The starting design was an 87-residue helical minibinder, modelled against a nuclear transport factor 2 family protein from an Actinomycetes bacterium.

Target sequence: MEPSEVVVQLWSRIQARDWVGVGELLADDFVLEWPHDLVRIRGRADFVDFNRSYPEGWSIEVLRIVAEGSTVVSEVRVPHPTVGPYYALSFFEVDEGRITFTREYWVVEAYEEPAAERARWFEPM

Starting design: MTREELQRLIERLEALLAYPYDDPRFREGFLAIMERLDEVFRTEPQFRHSKDGAVVKRLLRRARRGLADQKDHDALAFFLQLFRNAA

This is the structural model for those sequences.
Amino acid sequence: MEPSEVVVQLWSRIQARDWVGVGELLADDFVLEWPHDLVRIRGRADFVDFNRSYPEGWSIEVLRIVAEGSTVVSEVRVPHPTVGPYYALSFFEVDEGRITFTREYWVVEAYEEPAAERARWFEPM
Amino acid sequence: MTREELQRLIERLEALLAYPYDDPRFREGFLAIMERLDEVFRTEPQFRHSKDGAVVKRLLRRARRGLADQKDHDALAFFLQLFRNAA
Repeated sequence: MEPSEVVVQLWSRIQARDWVGVGELLADDFVLEWPHDLVRIRGRADFVDFNRSYPEGWSIEVLRIVAEGSTVVSEVRVPHPTVGPYYALSFFEVDEGRITFTREYWVVEAYEEPAAERARWFEPM
Repeated sequence: MTREELQRLIERLEALLAYPYDDPRFREGFLAIMERLDEVFRTEPQFRHSKDGAVVKRLLRRARRGLADQKDHDALAFFLQLFRNAA
């Protein structure tokens, strides 16, 4: 399975809540890093458990996938009726059909009115 | 945080969420609960994640401005479930 297809399957299986199938796409010693939080998750079991424990209501909208060799980058939007939407930017390393490492950034979608002195530069999306 | 502290937080959230968002009793408690959640998401290892912490900070800013709507109420219900799952 090509590296980009592995990542497509990852998001598809997460959306389906196919946690066994998610685990099958991860190396045993998989590591996820969130650099701006200075935390990591070690091991596929803990990654699956963390995601499975997140309160329901979210869905996955894959916006973009870009691959070069064994490196894949995805941009996804994660709507949730109460606490989102979020965007996740994820950088994956894939080896022999399994993800070995992910570096990932989450951003909450939020609008705040710009201060009056800065408003001339911005318009709402 | 201790299991007992987490359980007290859960009970506090349950009591507050029993009121609809437009009830004065919900509004009276909303700021205080959001200040507590901000502390929890800044300080407690099991809850310190920027994704959830950013939402908490946004809701705290709303509470400090005197705002409280159905989305705020729904977001507190989300955090109640998050804490229940962690208990």

The binder sat on the target through helices 3 and 4 and the loop leading into helix 3. Along helix 3, Lys51 lay against target Tyr54, Tyr86 and Trp106, and Ala54 and Val55 met target Val108 and Val83, respectively. Helix 4 covered the target loops bearing Pro55 and His80. All structures and binding effects here were computed rather than measured, and could be mistaken.

Each trial made one mutation in the parent sequence, meaning the best design up to that point.

## Trial 1: position 81

With glutamate in place of Gln81, predicted affinity held steady, and the parent sequence stayed. Both side chains rested on target Pro55 from helix 4. They are nearly the same shape, which probably let the packing survive the added charge.

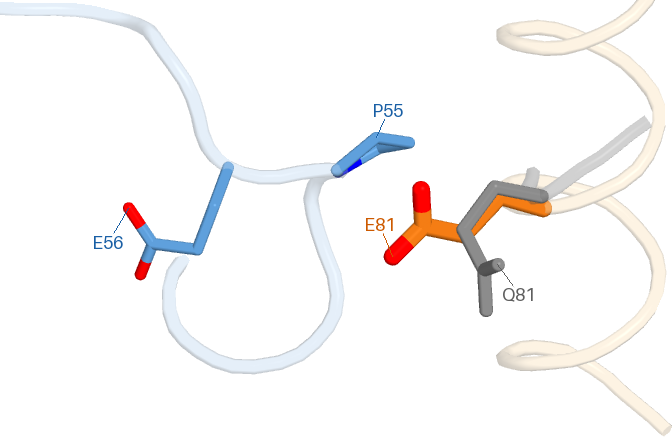
Glutamate in place of Gln81 near target Pro55 and Glu56, with the old side chain gray, the new one orange and target residues blue. In every panel, a dashed line is a polar contact in that particular model; the text follows the consensus of the predictions, so the two can differ.

## Trial 2: position 78

For the variant with asparagine in place of Phe78, predicted affinity fell sharply. The phenyl ring had nestled among target Tyr54, Pro55, His80 and Val83, whereas the variant could not be placed reliably. A small polar amide was presumably a poor filling for that largely nonpolar hollow.

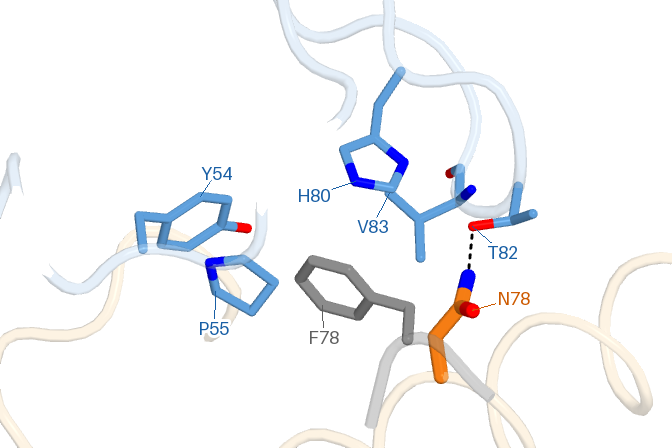
Asparagine in place of Phe78, with target Tyr54, Pro55, His80, Thr82 and Val83.

## Trial 3: position 61

When the binder carried glutamine in place of Arg61, its computed affinity barely moved, and the mutation was not kept. The arginine's salt bridge to target Glu112 disappeared with nothing to replace it. That ion pair apparently added little, as is common where water competes for the charges.

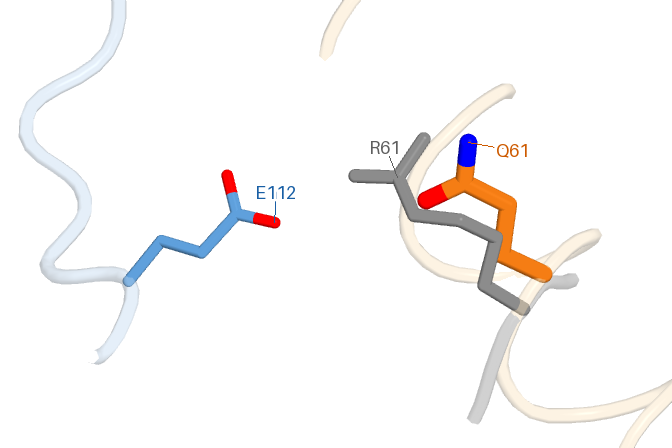
Glutamine in place of Arg61, beside target Glu112.

## Trial 4: position 79

With valine in place of Phe79, the design ranked below the parent sequence in predicted binding. Phe79 had made no lasting target contact, yet the variant's position became uncertain. The contacts did not explain this, though the ring may have supported helix 4, where a small, branched valine would serve less well.

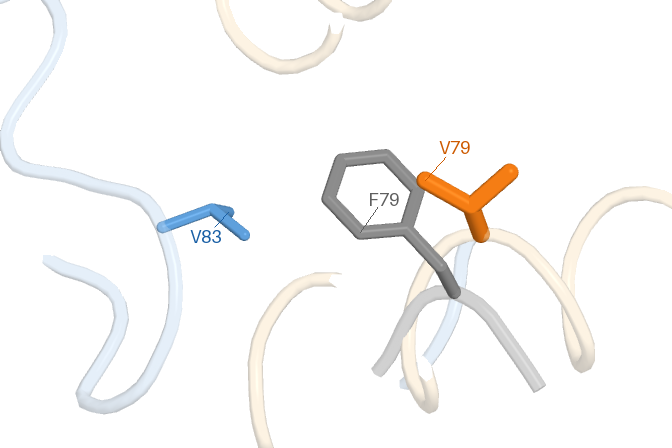
Valine in place of Phe79, near target Val83.

## Trial 5: position 49

Methionine in place of His49 greatly boosted predicted binding, and this variant became the parent sequence. The histidine had lain against target Trp34, while the methionine reached target Phe50. Nearby, the binder's Arg48 settled onto target Asp37 and Val39, and its Asp52 packed against target Tyr54. A flexible, nonpolar side chain probably fitted this aromatic patch better and helped seat the surrounding loop.

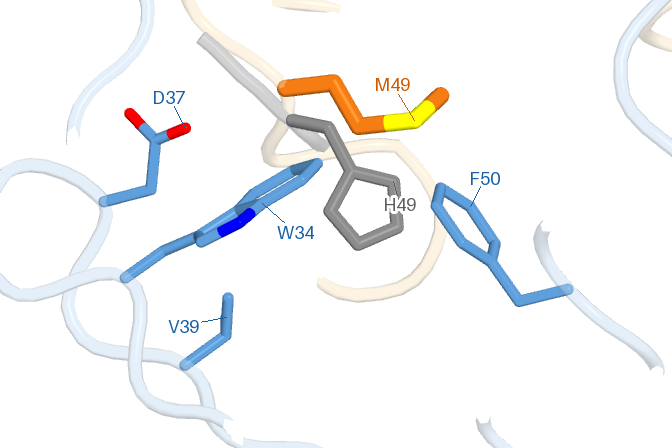
Methionine in place of His49, with target Trp34, Asp37, Val39 and Phe50.

## Trial 6: position 45

With isoleucine in place of Pro45, predicted affinity went up, and the mutation was carried forward with Met49. The proline had made no stable contact, but the isoleucine leaned on Val39 in a target strand, and the binder's Arg48 gained a hydrogen bond to the backbone of target Asp37. Both the new hydrophobic pairing and a loop freed from proline's constraint may have helped.

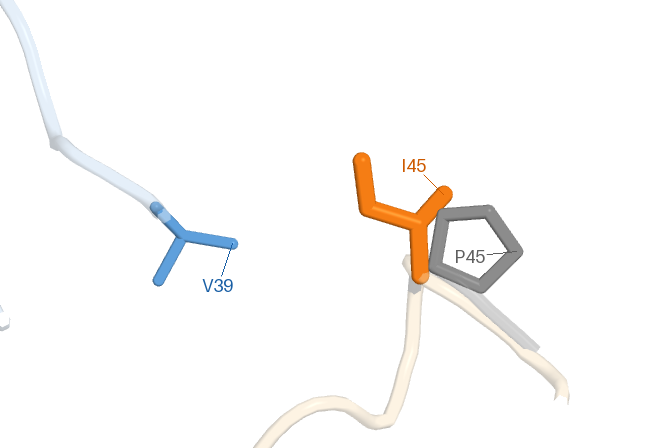
Isoleucine in place of Pro45, beside target Val39.

## Trial 7: position 61

For the variant with methionine in place of Arg61, computed affinity fell. By now the arginine only grazed target Tyr111 and Glu112, and methionine held neither. The binder's Lys51 gained target Tyr54, but Met49 lost it, and Ala54 left target Val108. Since glutamine had been tolerated earlier, this position may simply prefer a polar residue, although the parent sequence had changed in between.

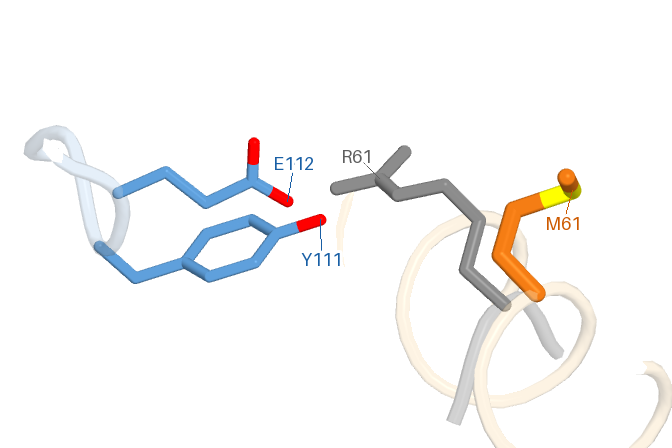
Methionine in place of Arg61, with target Tyr111 and Glu112.

## Trial 8: position 81

When the current parent sequence carried glutamate in place of Gln81, its predicted affinity dropped. The contact with target Pro55 survived, but the binder's Met49 came off target Tyr54 and its Phe79 off target Val83. The same mutation had been neutral in the starting design, so its cost seemed to depend on how the rest of the binder sat.

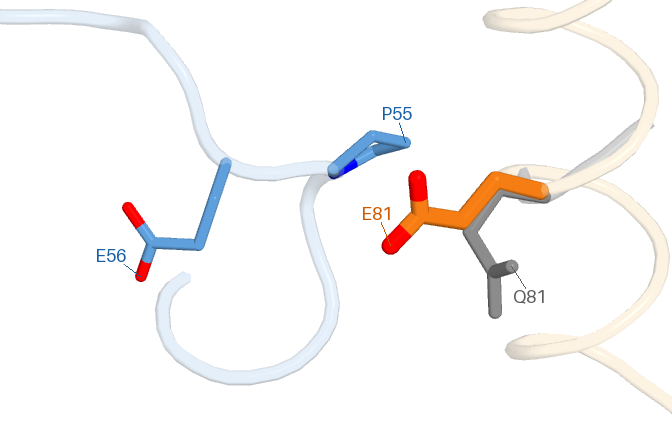
Glutamate in place of Gln81, near target Pro55 and Glu56.

## Trial 9: position 32

With arginine in place of Ala32, the design ranked alongside the parent sequence in predicted binding and was not adopted. Neither residue engaged the target from this site on helix 2. The binder's Arg48 lost its hydrogen bond to target Asp37, and its Ala54 left target Val108, without evident cost.

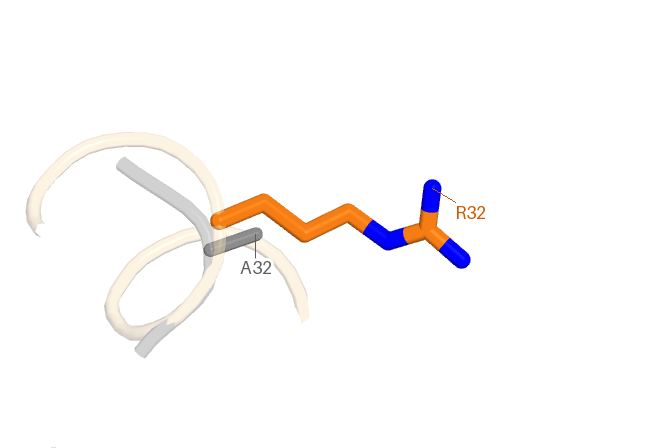
Arginine in place of Ala32, with no target residue close enough to draw.

## Trial 10: position 74

Serine in place of Asp74 severely impaired predicted binding. The aspartate had rested against target Thr82, and the serine variant had no dependable placement. So modest a contact hardly explained the loss. The carboxylate may also have stabilized the early part of helix 4, where negative charge is generally favorable.

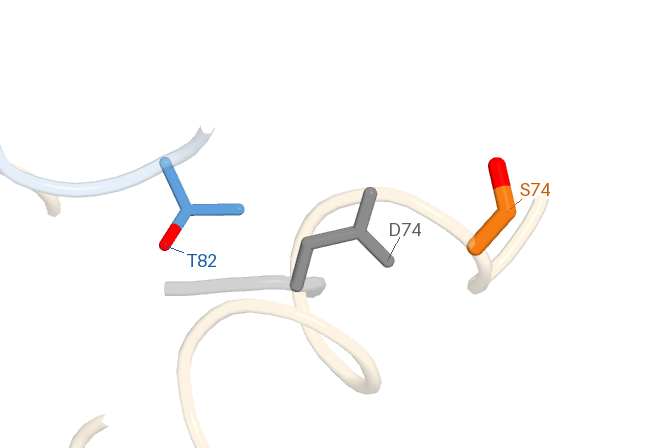
Serine in place of Asp74 near target Thr82, with the variant laid onto the earlier design's pose.

## Trial 11: position 48

With tyrosine in place of Arg48, predicted affinity went down steeply. Arginine had lain across target Asp37 and Val39 and hydrogen-bonded to the Asp37 backbone. Tyrosine kept only the packing on Asp37, and a new hydrogen bond from the binder's Lys51 to target Tyr54 did not compensate. A long, positive side chain seemed better matched to this acidic spot.

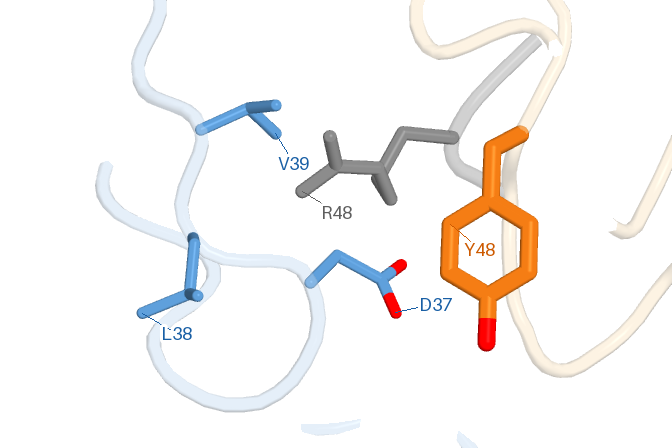
Tyrosine in place of Arg48, with target Asp37, Leu38 and Val39.

## Trial 12: position 58

For the variant with glutamate in place of Arg58, computed affinity fell a long way. Arginine had lain against the ring of target Tyr111, and without it no trustworthy arrangement of the complex emerged. The mutation also put negative charge near target Glu109 and Glu112, so repulsion plausibly added to the damage.

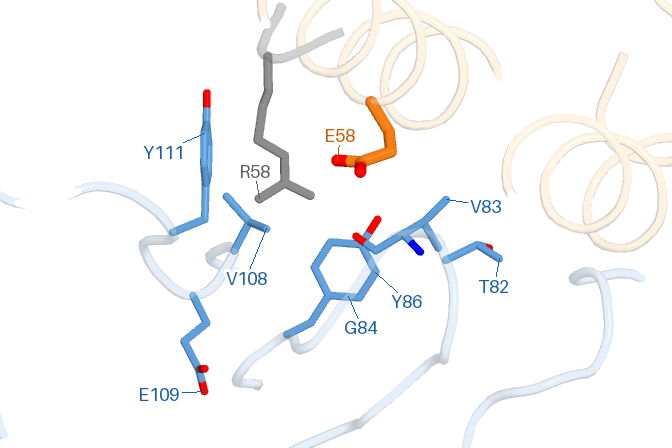
Glutamate in place of Arg58, laid onto the earlier design's pose, with target Val83, Tyr86, Val108, Glu109 and Tyr111 among the residues drawn.

## Trial 13: position 78

When the binder carried isoleucine in place of Phe78, its predicted affinity dropped heavily. As with asparagine, the ring's fit against target Tyr54, Pro55, His80 and Val83 gave way to an uncertain placement. Hydrophobicity alone was apparently insufficient, and the hollow seemed to need the reach and flat face of an aromatic ring.

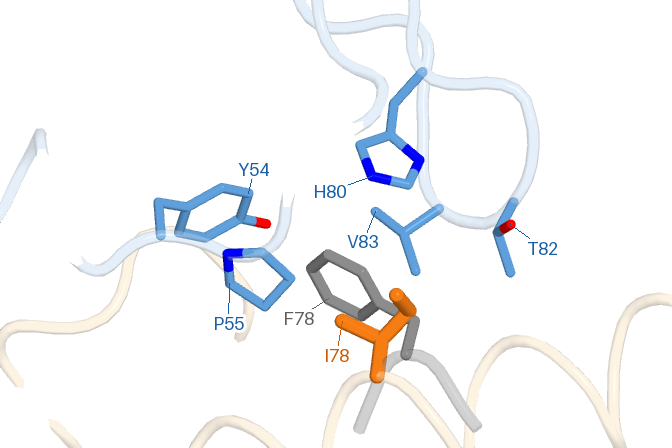
Isoleucine in place of Phe78, with target Tyr54, Pro55, His80, Thr82 and Val83.

## Trial 14: position 50

With proline in place of Ser50, the design ranked far below the parent sequence in predicted binding. At the start of helix 3, serine had hydrogen-bonded to target Asp37 through both backbone and side chain. Proline, with neither an amide hydrogen nor a hydroxyl, merely pressed against target Trp34, Asp37 and Trp106. The binder's Arg48, Met49 and Arg58 also lost contacts, suggesting that the serine's bonds helped hold the whole segment in register.

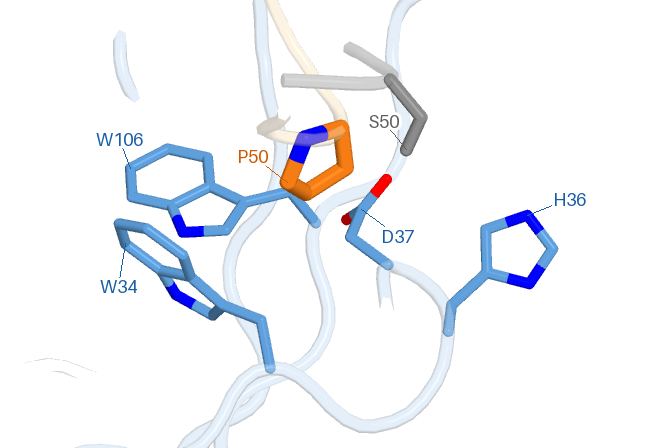
Proline in place of Ser50, with target Trp34, His36, Asp37 and Trp106.

## Trial 15: position 74

Tyrosine in place of Asp74 greatly weakened predicted binding. Where aspartate had touched target Thr82, the variant again could not be positioned with confidence. Both a small and a large neutral residue had now fared badly, which pointed to aspartate's charge or particular geometry.

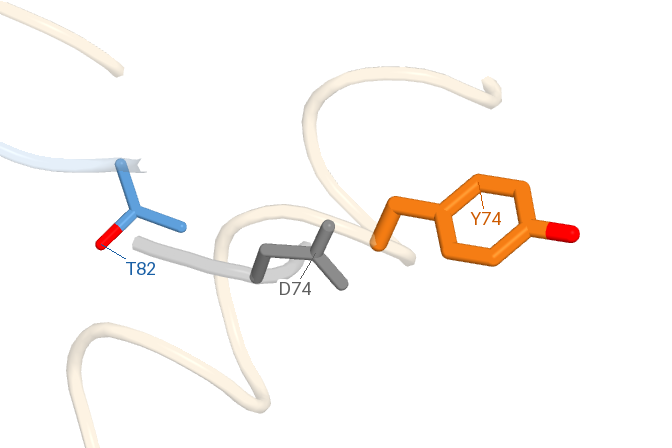
Tyrosine in place of Asp74 near target Thr82, with the variant laid onto the earlier design's pose.

## Trial 16: position 81

With tyrosine in place of Gln81, computed affinity went down sharply. The ring still met target Pro55, but the binder's Arg48 lost its hydrogen bond to target Asp37, Met49 left target Tyr54, and Arg58 left target Tyr111. The extra bulk may have shifted the binder. As with glutamate, keeping the local contact did not preserve the wider interface.

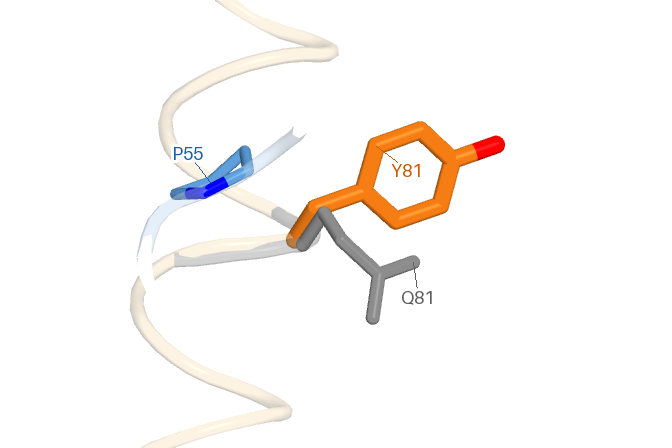
Tyrosine in place of Gln81, beside target Pro55.

## Trial 17: position 58

For the variant with phenylalanine in place of Arg58, predicted affinity fell. The ring kept target Tyr111 and added target Glu112, but the binder's Arg48, Met49 and Phe79 each lost a contact. The decline was milder than with glutamate, consistent with this acidic loop preferring a positive side chain to a neutral one, and a neutral one to an acid.

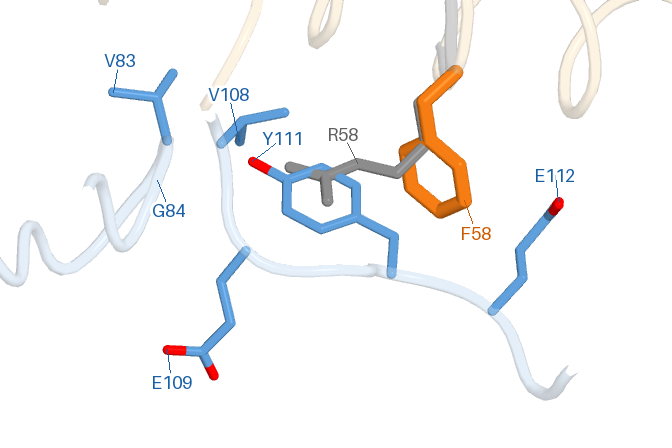
Phenylalanine in place of Arg58, with target Val83, Gly84, Val108, Glu109, Tyr111 and Glu112.

## Trial 18: position 51

When the binder carried isoleucine in place of Lys51, its predicted affinity declined. Isoleucine retained lysine's partners, target Tyr86 and Trp106, and added target Val107 and Val108. However, the binder's Asp52, Val55 and Arg58 lost packing on target Tyr54, Tyr86 and Tyr111, respectively. Branching near the backbone may have displaced helix 3, whereas the slender lysine could lie along the rings.

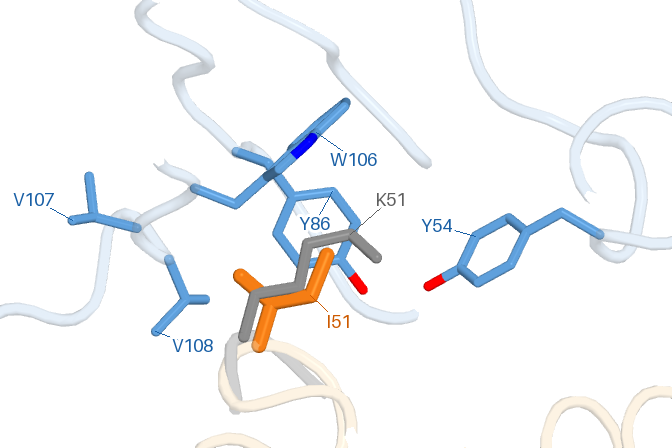
Isoleucine in place of Lys51, with target Tyr54, Tyr86, Trp106, Val107 and Val108.

## Trial 19: position 52

With serine in place of Asp52, the design ranked far beneath the parent sequence in predicted binding. Aspartate had hydrogen-bonded to target Tyr54 and Tyr86, while serine only brushed Tyr54, and the binder's Arg48, Met49 and Phe79 lost contacts too. Serine was probably too short to bridge the tyrosine hydroxyls as a carboxylate could.

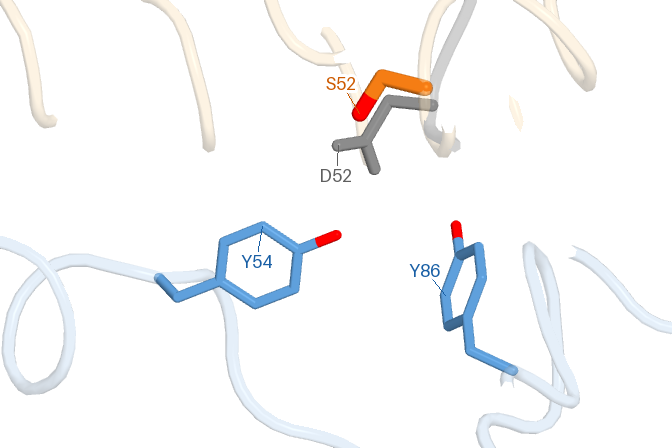
Serine in place of Asp52, with target Tyr54 and Tyr86.

## The final design and what the target favored

The best design came from trial 6, with methionine in place of His49 and isoleucine in place of Pro45. It was predicted to bind far better than the starting design, through a confidently modelled interface.

Final design: MTREELQRLIERLEALLAYPYDDPRFREGFLAIMERLDEVFRTEIQFRMSKDGAVVKRLLRRARRGLADQKDHDALAFFLQLFRNAA

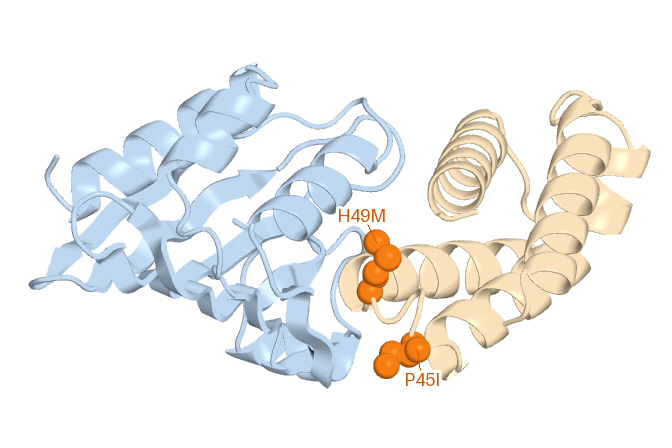
The final complex, with the target pale blue, the binder pale orange and the side chains that differ from the start as orange spheres.

The predictions favored hydrophobic side chains in the binder's loop before helix 3, with Ile45 on target Val39 and a flexible Met49 among target Trp34, Phe50 and Tyr54. Around these they favored specific polar partners: Arg48 and Ser50 for target Asp37, and Asp52 for target Tyr54 and Tyr86. Helix 3 did best with an unbranched Lys51 along target Tyr86 and Trp106 and a positive Arg58 at target Tyr111. Helix 4 did best with an aromatic Phe78 in the hollow between the target loops, together with Asp74, Phe79 and Gln81.

The changes to avoid, by these predictions, were shrinking the binder's Phe78 or Phe79, removing the carboxylate of Asp52 or Asp74, and introducing proline at 50, an acid at 58 or tyrosine at 48 or 81. Extra local packing did not pay at 50, 51 or 58, where it came with lost contacts elsewhere along the interface.